Student: The target is Ferrous iron transport protein A, with this sequence: MPLSMVEEGEPKTIVKVGGKEEVRKFLENLGFVDGTVVTVVSSLGGNMILKVKDSRVALGRDMASKIQVA

The starting nanobody, numbered sequentially along its chain, is: QVQLVESGGGLVQAGGSLRLSCAASRSSGSVLLMGWYRQAPGKQRELVADINSDGRTKYADSVKGRFTIARDNAKNTAYLQMNSLKPEDTAVYYCNAFPGEEVSRELWGQGTQVTVSS

A model of the two together, with the target as the first chain:
């Protein structure tokens, strides 16, 4: 399912990071790689705050929709 | 580049009050989440309180009923009112924020010392 549809507090595992290569590599450098657990900390209109490993990152929902989770 | 400007710390007697401020300067949009963490000597940094852009708040159990977080979205500024202060509240308080950009990492202020004497 797209990360953009995940509810706050549900840990999910990244299955695929889609989108253009530039975007995909950018997200991977921030820690969004296959097999990594991500948790939605807050959903704030057009943005999401996510915990990935030991970091927190804010993403726009469009960018989050390119990340598939299970 | 967004910067966090902190103010309001200091020395206060137990039972007293302080108000911390944190302004996100040069932000191009709304700041998503603002709040404070604190770190006492020899301890890990812990969440004190945060407030998102729609006004939802979260508080550490140790400060509930004593601390109040608020924000002024027009100024991209958060305020932490700290009442009934205890010596255990002594720590460096760090402002934390997420700018309203498409992708952003969290920002940290330089820290504000709060010292509560018995």
């Amino acid at each position: 399912m797209p990360l953009s549809m995940v509810e706050e507090g549900e840990p999910k595992t990244i299955v695929k990071v889609g989108g253009k290569e530039e975007v995909r590599k950018f997200l991977e450098n921030l820690g969004f790689v296959d097999g990594t657990v991500v948790t939605v900390v807050s959903s704030l209109g057009g943005n999401m705050i996510l915990k990935v490993k030991d970091s927190r990152v804010a993403l726009g929902r469009d960018m989050a929709s390119k990340i598939q989770v299970a | 580049q967004v910067q966090l400007v902190e103010s309001g710390g200091g020395l206060v007697q137990a039972g007293g009050s302080l108000r911390l401020s944190c302004a996100a300067s040069r932000s191009s949009g709304s700041v998503l989440l603002m709040g404070w963490y604190r770190q006492a000597p020899g301890k890990q940094r812990e969440l004190v309180a945060d407030i998102n852009s729609d006004g939802r708040t979260k508080y550490a159990d140790s400060v509930k009923g004593r601390f109040t977080i608020a924000r002024d979205n027009a100024k991209n500024t958060a305020y932490l009112q700290m009442n009934s202060l205890k010596p255990e509240d002594t720590a460096v308080y760090y402002c934390n924020a997420f700018p309203g950009e498409e992708v952003s990492r969290e920002l940290w202020g330089q820290g504000t010392q709060v010292t509560v004497s018995s």

All structures here, and all verdicts on whether a change helps, harms or maintains binding, come from computation rather than measurement.

What happens in the first round, with N52G/S53I in the binder's CDR2?

Tutor: Predicted affinity is about the same. Binder Asn52 rests against target Leu44, which glycine hardly reaches. Binder Ser53 only grazes that leucine, and isoleucine finds no lasting partner, so the added hydrophobic group appears to go unused. The starting design stays.

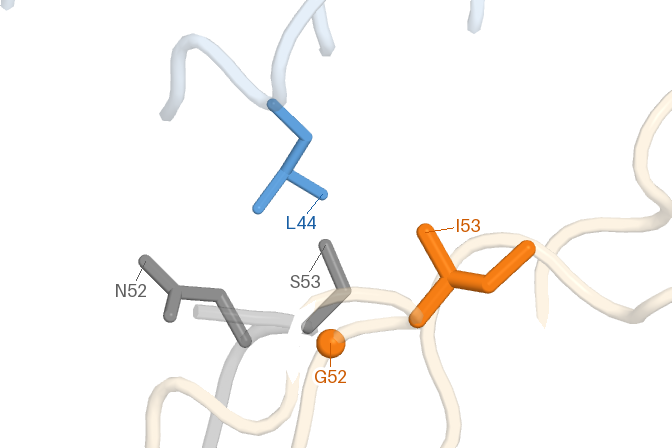
N52G/S53I beside target Leu44, with old side chains in gray, new ones in orange and target residues in blue. Dashes in these pictures mark polar contacts in a single prediction; the text counts only contacts that most of the models share.

Student: What about D50E/N52L, also in CDR2?

Tutor: This pair comes out ahead in the prediction. Binder Asp50 has no stable target contact, whereas glutamate, one methylene longer, forms a salt bridge with target Arg56. Binder Leu52 lies against target Ser42 as well as Leu44, although binder Asn96 loses its hydrogen bond to target Arg56. Longer reach for the charge and a nonpolar partner for the target's leucine may both help, but their shares cannot be separated. Both substitutions enter the best design so far.

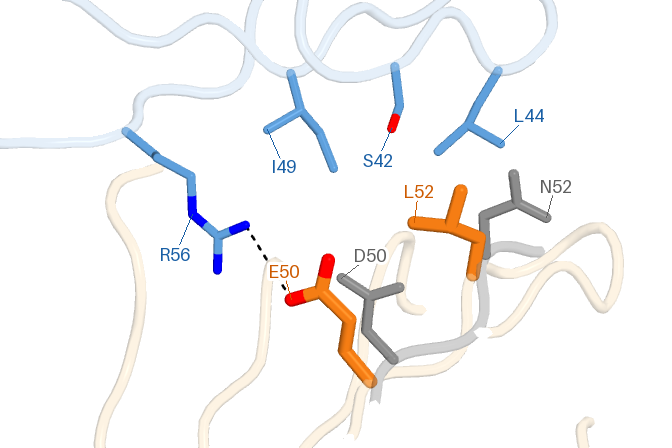
D50E/N52L with target Ser42, Leu44, Ile49 and Arg56.

Student: How does S104Y in CDR3 fare?

Tutor: It leaves predicted binding essentially unchanged. Binder Tyr104 keeps serine's backbone hydrogen bond with target Ala58 and lays its ring against target Phe26, Leu30 and Leu59. Binder Arg105 and Glu106 also gain contacts. However, binder Glu101 and Glu102 lose their backbone hydrogen bonds to target Asn47 and Gly60, and binder Leu32 leaves target Ile49. Gains and losses seem to cancel, and serine stays.

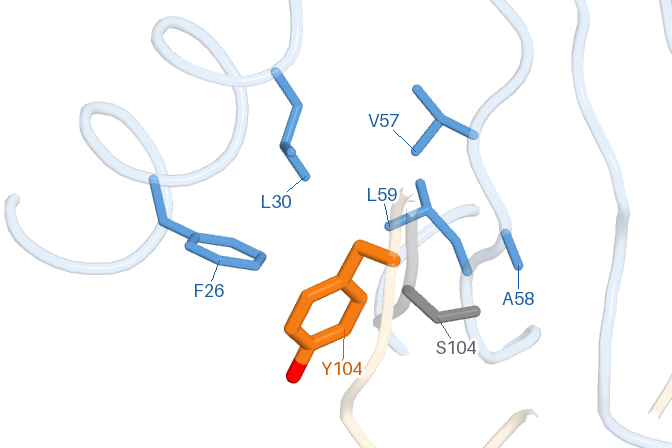
S104Y with target Phe26, Leu30, Val57, Ala58 and Leu59.

Student: And D54G in CDR2?

Tutor: Predicted affinity is lower. Binder Asp54 sits against target Leu44, but the glycine variant cannot be placed reliably, so its contacts are unknown. Removing the side chain may cost that packing or loosen the loop. Aspartate is retained.

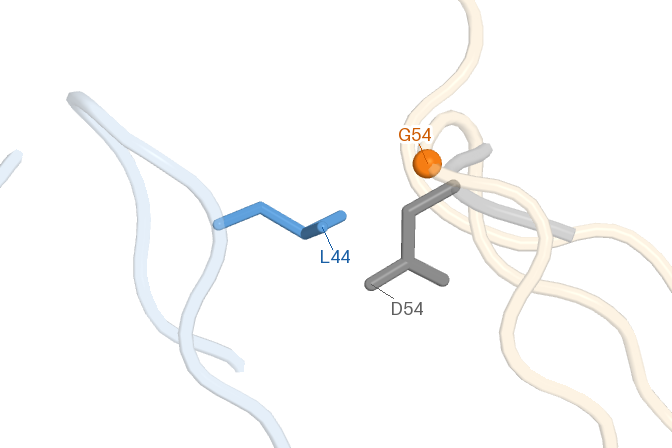
D54G beside target Leu44.

Student: What does E101K/E106D do in CDR3?

Tutor: It is predicted to diminish binding and is dropped. Binder Lys101 only brushes target Asn47, losing the backbone hydrogen bond that Glu101 makes. Binder Asp106 keeps the negative charge but loses the salt bridge to target Arg56, probably because it is too short. New hydrogen bonds from binder Asn96 to target Arg56 and from binder Arg105 to target Ser55 apparently do not compensate. Either substitution could be responsible.

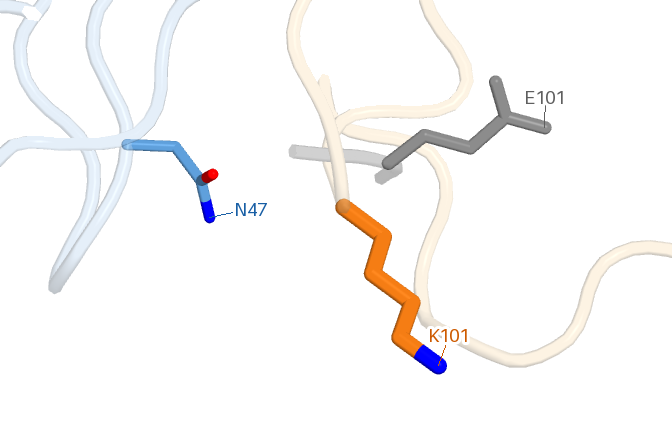
E101K beside target Asn47.

Student: How about L33V/D54Y, spanning CDR1 and CDR2?

Tutor: That variant falls far behind in the prediction. In the best design so far, binder Leu33 meets target Ile49 and binder Asp54 meets target Leu44. Valine shortens one side chain and tyrosine greatly enlarges the other, but without a trustworthy model of the complex, contacts cannot explain the drop. Neither is kept.

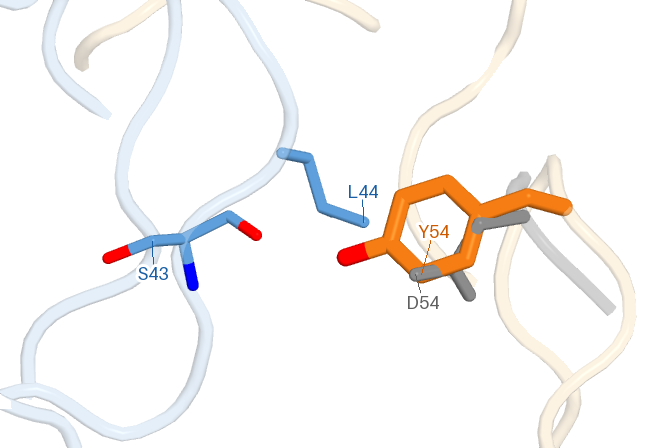
D54Y laid onto the earlier design's pose, with target Ser43 and Leu44.

Student: What comes of D54T/F98W?

Tutor: Predicted affinity is much lower, so the pair is discarded. Binder Phe98, in CDR3, nestles against target strand residues Ile49, Arg56, Val57 and Ala58. Tryptophan may be too large there, but the variant's placement is uncertain, and replacing binder Asp54 beside target Leu44 could also contribute.

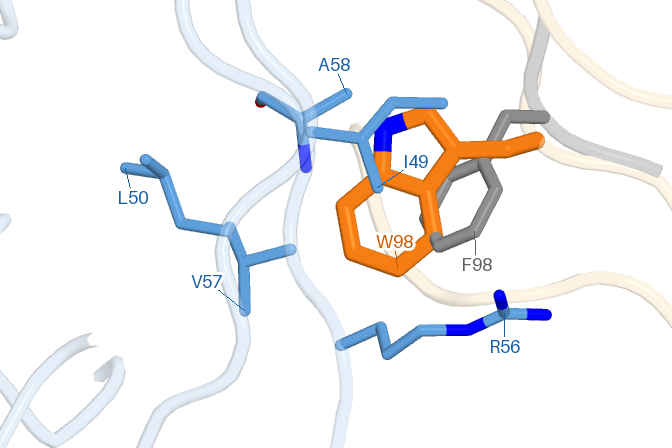
F98W laid onto the earlier design's pose, with target Ile49, Leu50, Arg56, Val57 and Ala58.

Student: What is the result for S53G in CDR2?

Tutor: It comes out behind in the prediction. Serine and glycine both merely skim target Leu44, but elsewhere binder Leu32 and Leu52 lose their packing on that leucine, and binder Glu101 loses its bond to target Asn47. Glycine's flexibility may unsettle the loop and its neighbours, so a residue with little direct contact can still matter. Binder Ser53 stays.

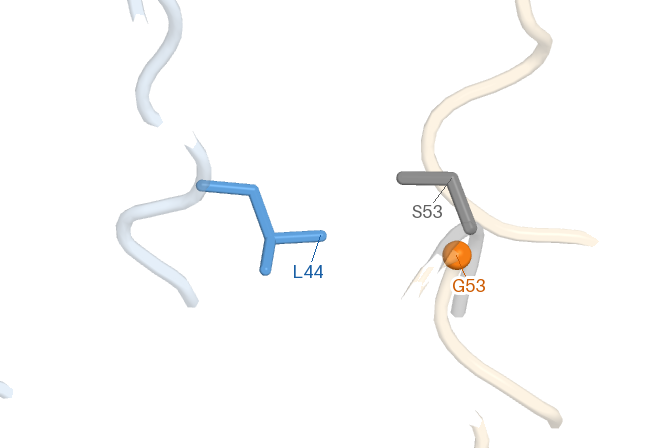
S53G beside target Leu44.

Student: And E101L in CDR3?

Tutor: The prediction is about level. The binder's hydrogen bond from this position to target Asn47 uses the backbone, and leucine makes it too. That suggests the glutamate side chain adds little here. The substitution is not carried forward.

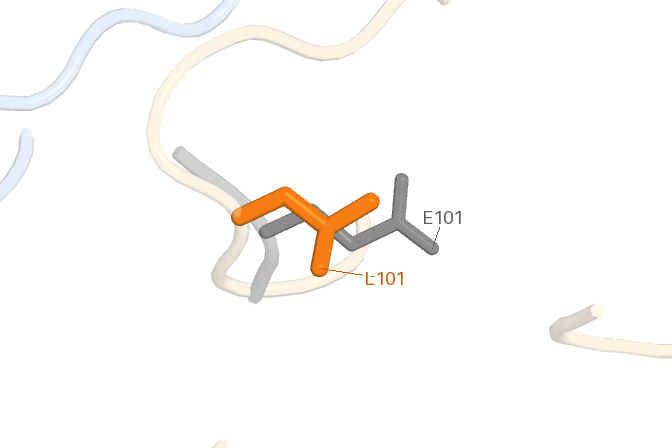
E101L, with no target residue close enough to be drawn.

Student: What does F98Y do?

Tutor: It is predicted to diminish binding sharply. Tyrosine adds only a hydroxyl to the binder ring that lies on target Ile49, Arg56, Val57 and Ala58, yet no dependable bound arrangement emerges. Perhaps this spot lacks room for the extra group, or a partner to satisfy it once buried. Phenylalanine is retained in this round.

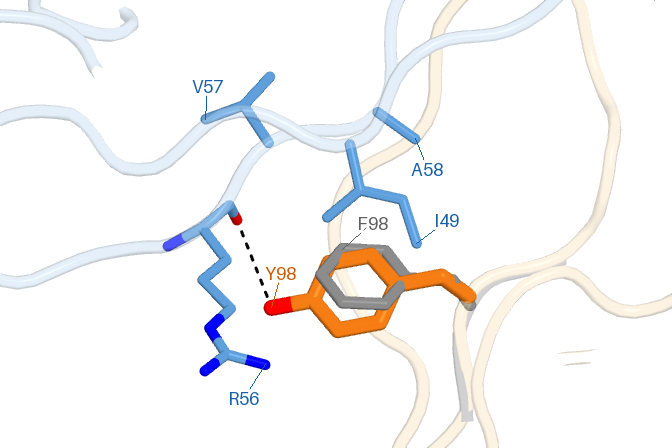
F98Y with target Ile49, Arg56, Val57 and Ala58.

Student: How does L52R/R105F, in CDR2 and CDR3, compare?

Tutor: Predicted affinity is far lower. Binder Leu52 normally lies against target Ser42 and Leu44, and binder Arg105 against target Leu30. The pair puts a charge in place of a nonpolar contact and a rigid ring in place of a flexible chain. Either might be disruptive, but the modelled complex is too uncertain to say, and both are set aside.

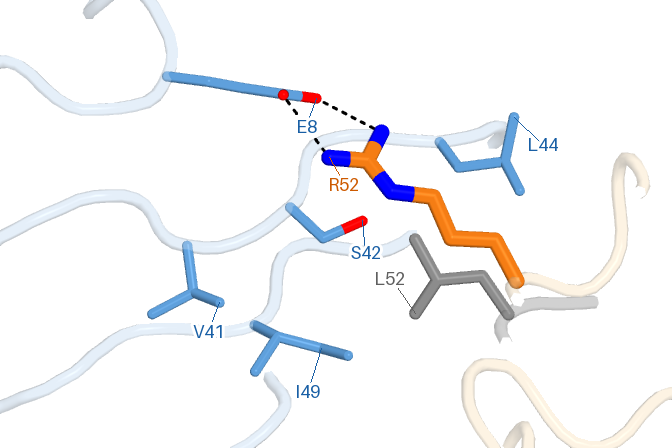
L52R with target Glu8, Val41, Ser42, Leu44 and Ile49.

Student: What about L52N/D54G?

Tutor: This comes out behind in the prediction and is not adopted. Back as asparagine, binder residue 52 still meets target Leu44 but no longer Ser42, while binder Gly54 scarcely reaches the leucine. Binder Leu32 also comes off it, and binder Glu101 loses its bond to target Asn47. Thinner packing around target Leu44 is a plausible cause, though D54G alone already lowers predicted affinity, leaving the effect of L52N unclear.

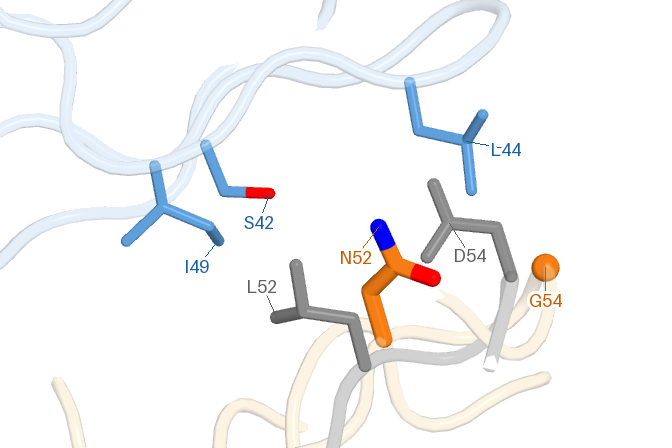
L52N/D54G with target Ser42, Leu44 and Ile49.

Student: And R56M, in the binder's CDR2?

Tutor: Binding is predicted to weaken. The binder's own Arg56 forms a salt bridge with Glu8 in a target loop, which uncharged methionine cannot do. That loss is a reasonable explanation, although the variant has no reliable placement to confirm it. Arginine stays.

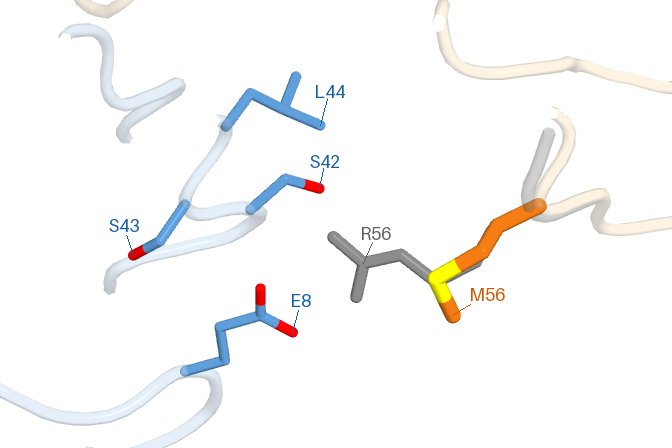
R56M laid onto the earlier design's pose, with target Glu8, Ser42, Ser43 and Leu44.

Student: What happens with S104L?

Tutor: Predicted affinity is lower. Binder Leu104 keeps the backbone bond to target Ala58 and reaches target Phe26, while binder Arg105 gains a hydrogen bond to the backbone of target Asn29. But binder Val103 loses its own contact with that phenylalanine, and binder Glu101 and Glu102 lose their bonds to target Asn47 and Gly60. Leucine seems to displace more than it adds, and is not kept.

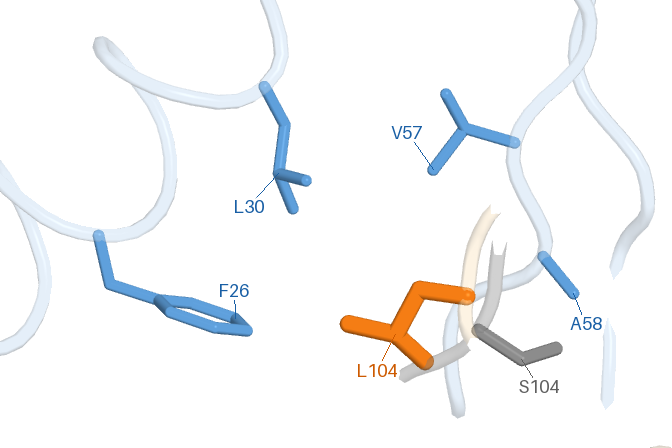
S104L with target Phe26, Leu30, Val57 and Ala58.

Student: How does F98I fare?

Tutor: It is predicted to boost binding and joins the best design so far. Binder Ile98 still rests on target Ile49, Arg56 and Ala58, giving up Val57. Around it, binder Leu33 now packs against target Arg56, binder Asn96 regains its hydrogen bond to that arginine, and binder Arg105 bonds to the backbone of target Asn29. A smaller nonpolar side chain may let its neighbours settle closer, which would also fit the poor predictions for the tyrosine and tryptophan variants.

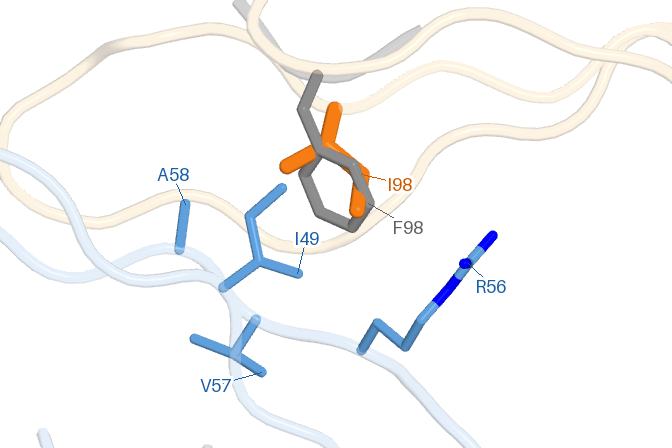
F98I with target Ile49, Arg56, Val57 and Ala58.

Student: What does D54K/S104I give?

Tutor: It trails in the prediction, so neither is carried forward. Binder Lys54 loses aspartate's contact with target Leu44 and only grazes target Gly45. Binder Ile104 keeps its backbone bond and reaches target Phe26 and Leu30, but binder Ile98 comes off target Ala58, and the backbone bonds from binder Glu101 and Glu102 disappear. The cost could arise in either loop.

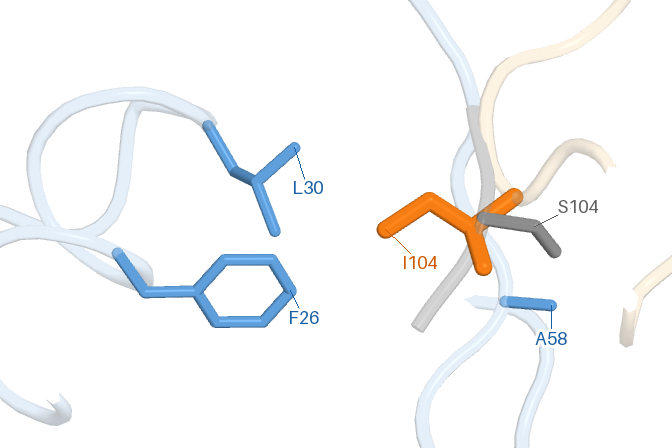
S104I with target Phe26, Leu30 and Ala58.

Student: And S104G?

Tutor: Predicted affinity is lower. The backbone bond to target Ala58 survives, as it needs no side chain. However, binder Ile98 loses contact with target Ile49, binder Glu101 with target Asn47, and binder Glu102 with target Met63. Glycine may leave CDR3 too mobile to hold these in place, and serine remains.

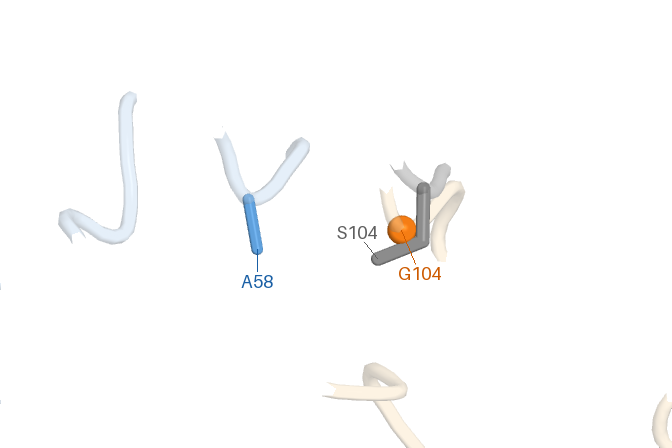
S104G beside target Ala58.

Student: What is the outcome of V103P/S104Y?

Tutor: Predicted affinity is higher, and both substitutions are kept. Binder Val103 lies against target Phe26, Leu59 and Met63, whereas proline only brushes target Leu30. Binder Tyr104 now covers the target's helical Phe26 and Leu30 while keeping the backbone bond to Ala58. Binder Glu101 loses its bond to target Asn47, and binder Glu102 its contacts with target Gly60 and Met63, so contacts alone do not explain the gain. Proline may stiffen the loop in a shape that suits tyrosine. S104Y alone is neutral in the earlier round, but that design also lacks F98I, so proline cannot take sole credit.

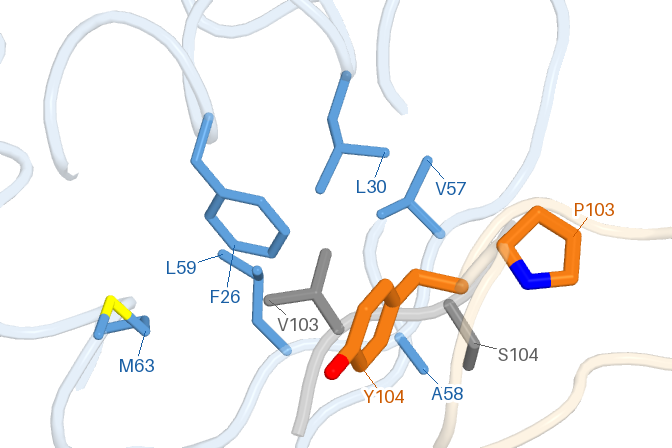
V103P/S104Y with target Phe26, Leu30, Val57, Ala58, Leu59 and Met63.

Student: How about L33Y/D54L?

Tutor: The pair comes out behind in the prediction and is dropped. Binder Tyr33 keeps leucine's packing on target Ile49 and Arg56 and adds a hydrogen bond to that arginine, while binder Leu54 still meets target Leu44. But binder Glu50 loses its salt bridge to target Arg56. The binder's Arg56 also loses its salt bridge to target Glu8 and its bond to the backbone of target Ser43, gaining one to target Ser42. The new hydrogen bonds are probably a poor trade for those charge pairs.

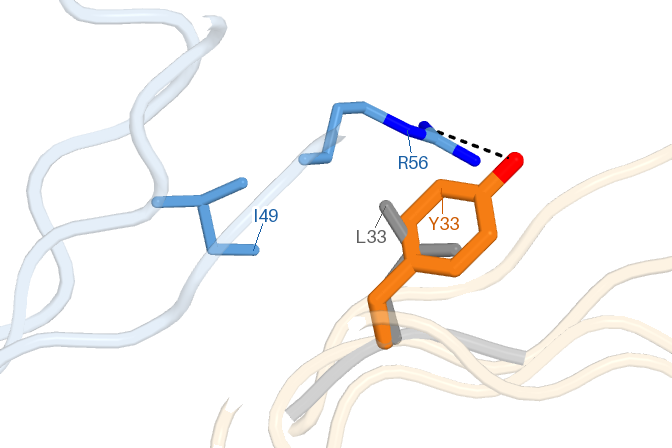
L33Y with target Ile49 and Arg56.

Student: Which design is best overall?

Tutor: The one carrying D50E/N52L/F98I/V103P/S104Y. Its predicted affinity is far higher than that of the starting nanobody, and its interface is modelled with confidence. Its sequence is: QVQLVESGGGLVQAGGSLRLSCAASRSSGSVLLMGWYRQAPGKQRELVAEILSDGRTKYADSVKGRFTIARDNAKNTAYLQMNSLKPEDTAVYYCNAIPGEEPYRELWGQGTQVTVSS

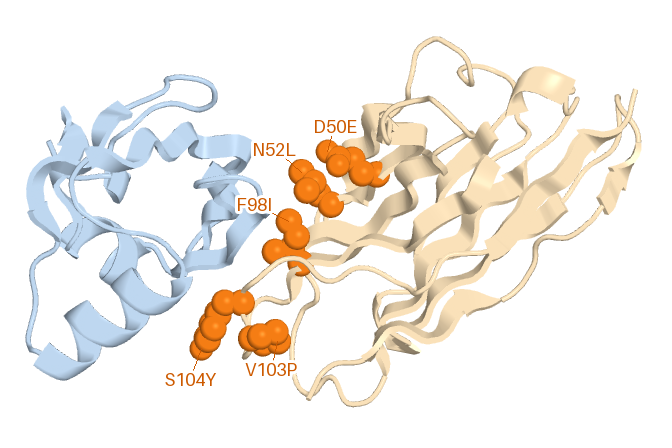
The whole final complex, with the target in pale blue, the binder in pale orange and side chains that differ from the start as orange spheres.

Student: So what does this target want from a binder?

Tutor: The predictions favor surrounding target Arg56. Binder Glu50 and Glu106 make salt bridges to it that aspartate makes at neither position, and binder Asn96 and framework Tyr37 add hydrogen bonds. Alongside, they favor medium-sized nonpolar side chains, with binder Leu32, Leu33 and Ile98 covering target Ile49.

In CDR2, the favored arrangement has binder Leu52 and Asp54 against target Leu44, and binder Arg56 paired with target Glu8. In CDR3, it has binder Pro103 together with Tyr104, whose ring lies on target Phe26 and Leu30 while its backbone bonds to target Ala58. Binder Arg105 adds contacts with target Asn29 and Leu30.

The predictions argue against rings larger than phenylalanine at binder position 98, glycine at 53, 54 or 104, and giving up salt bridges. Every variant replacing binder Asp54 falls behind, though most carry another substitution too. Extra hydrophobic contact is not enough in itself, as leucine at binder position 104 shows, so each new contact should be weighed against what its neighbours lose.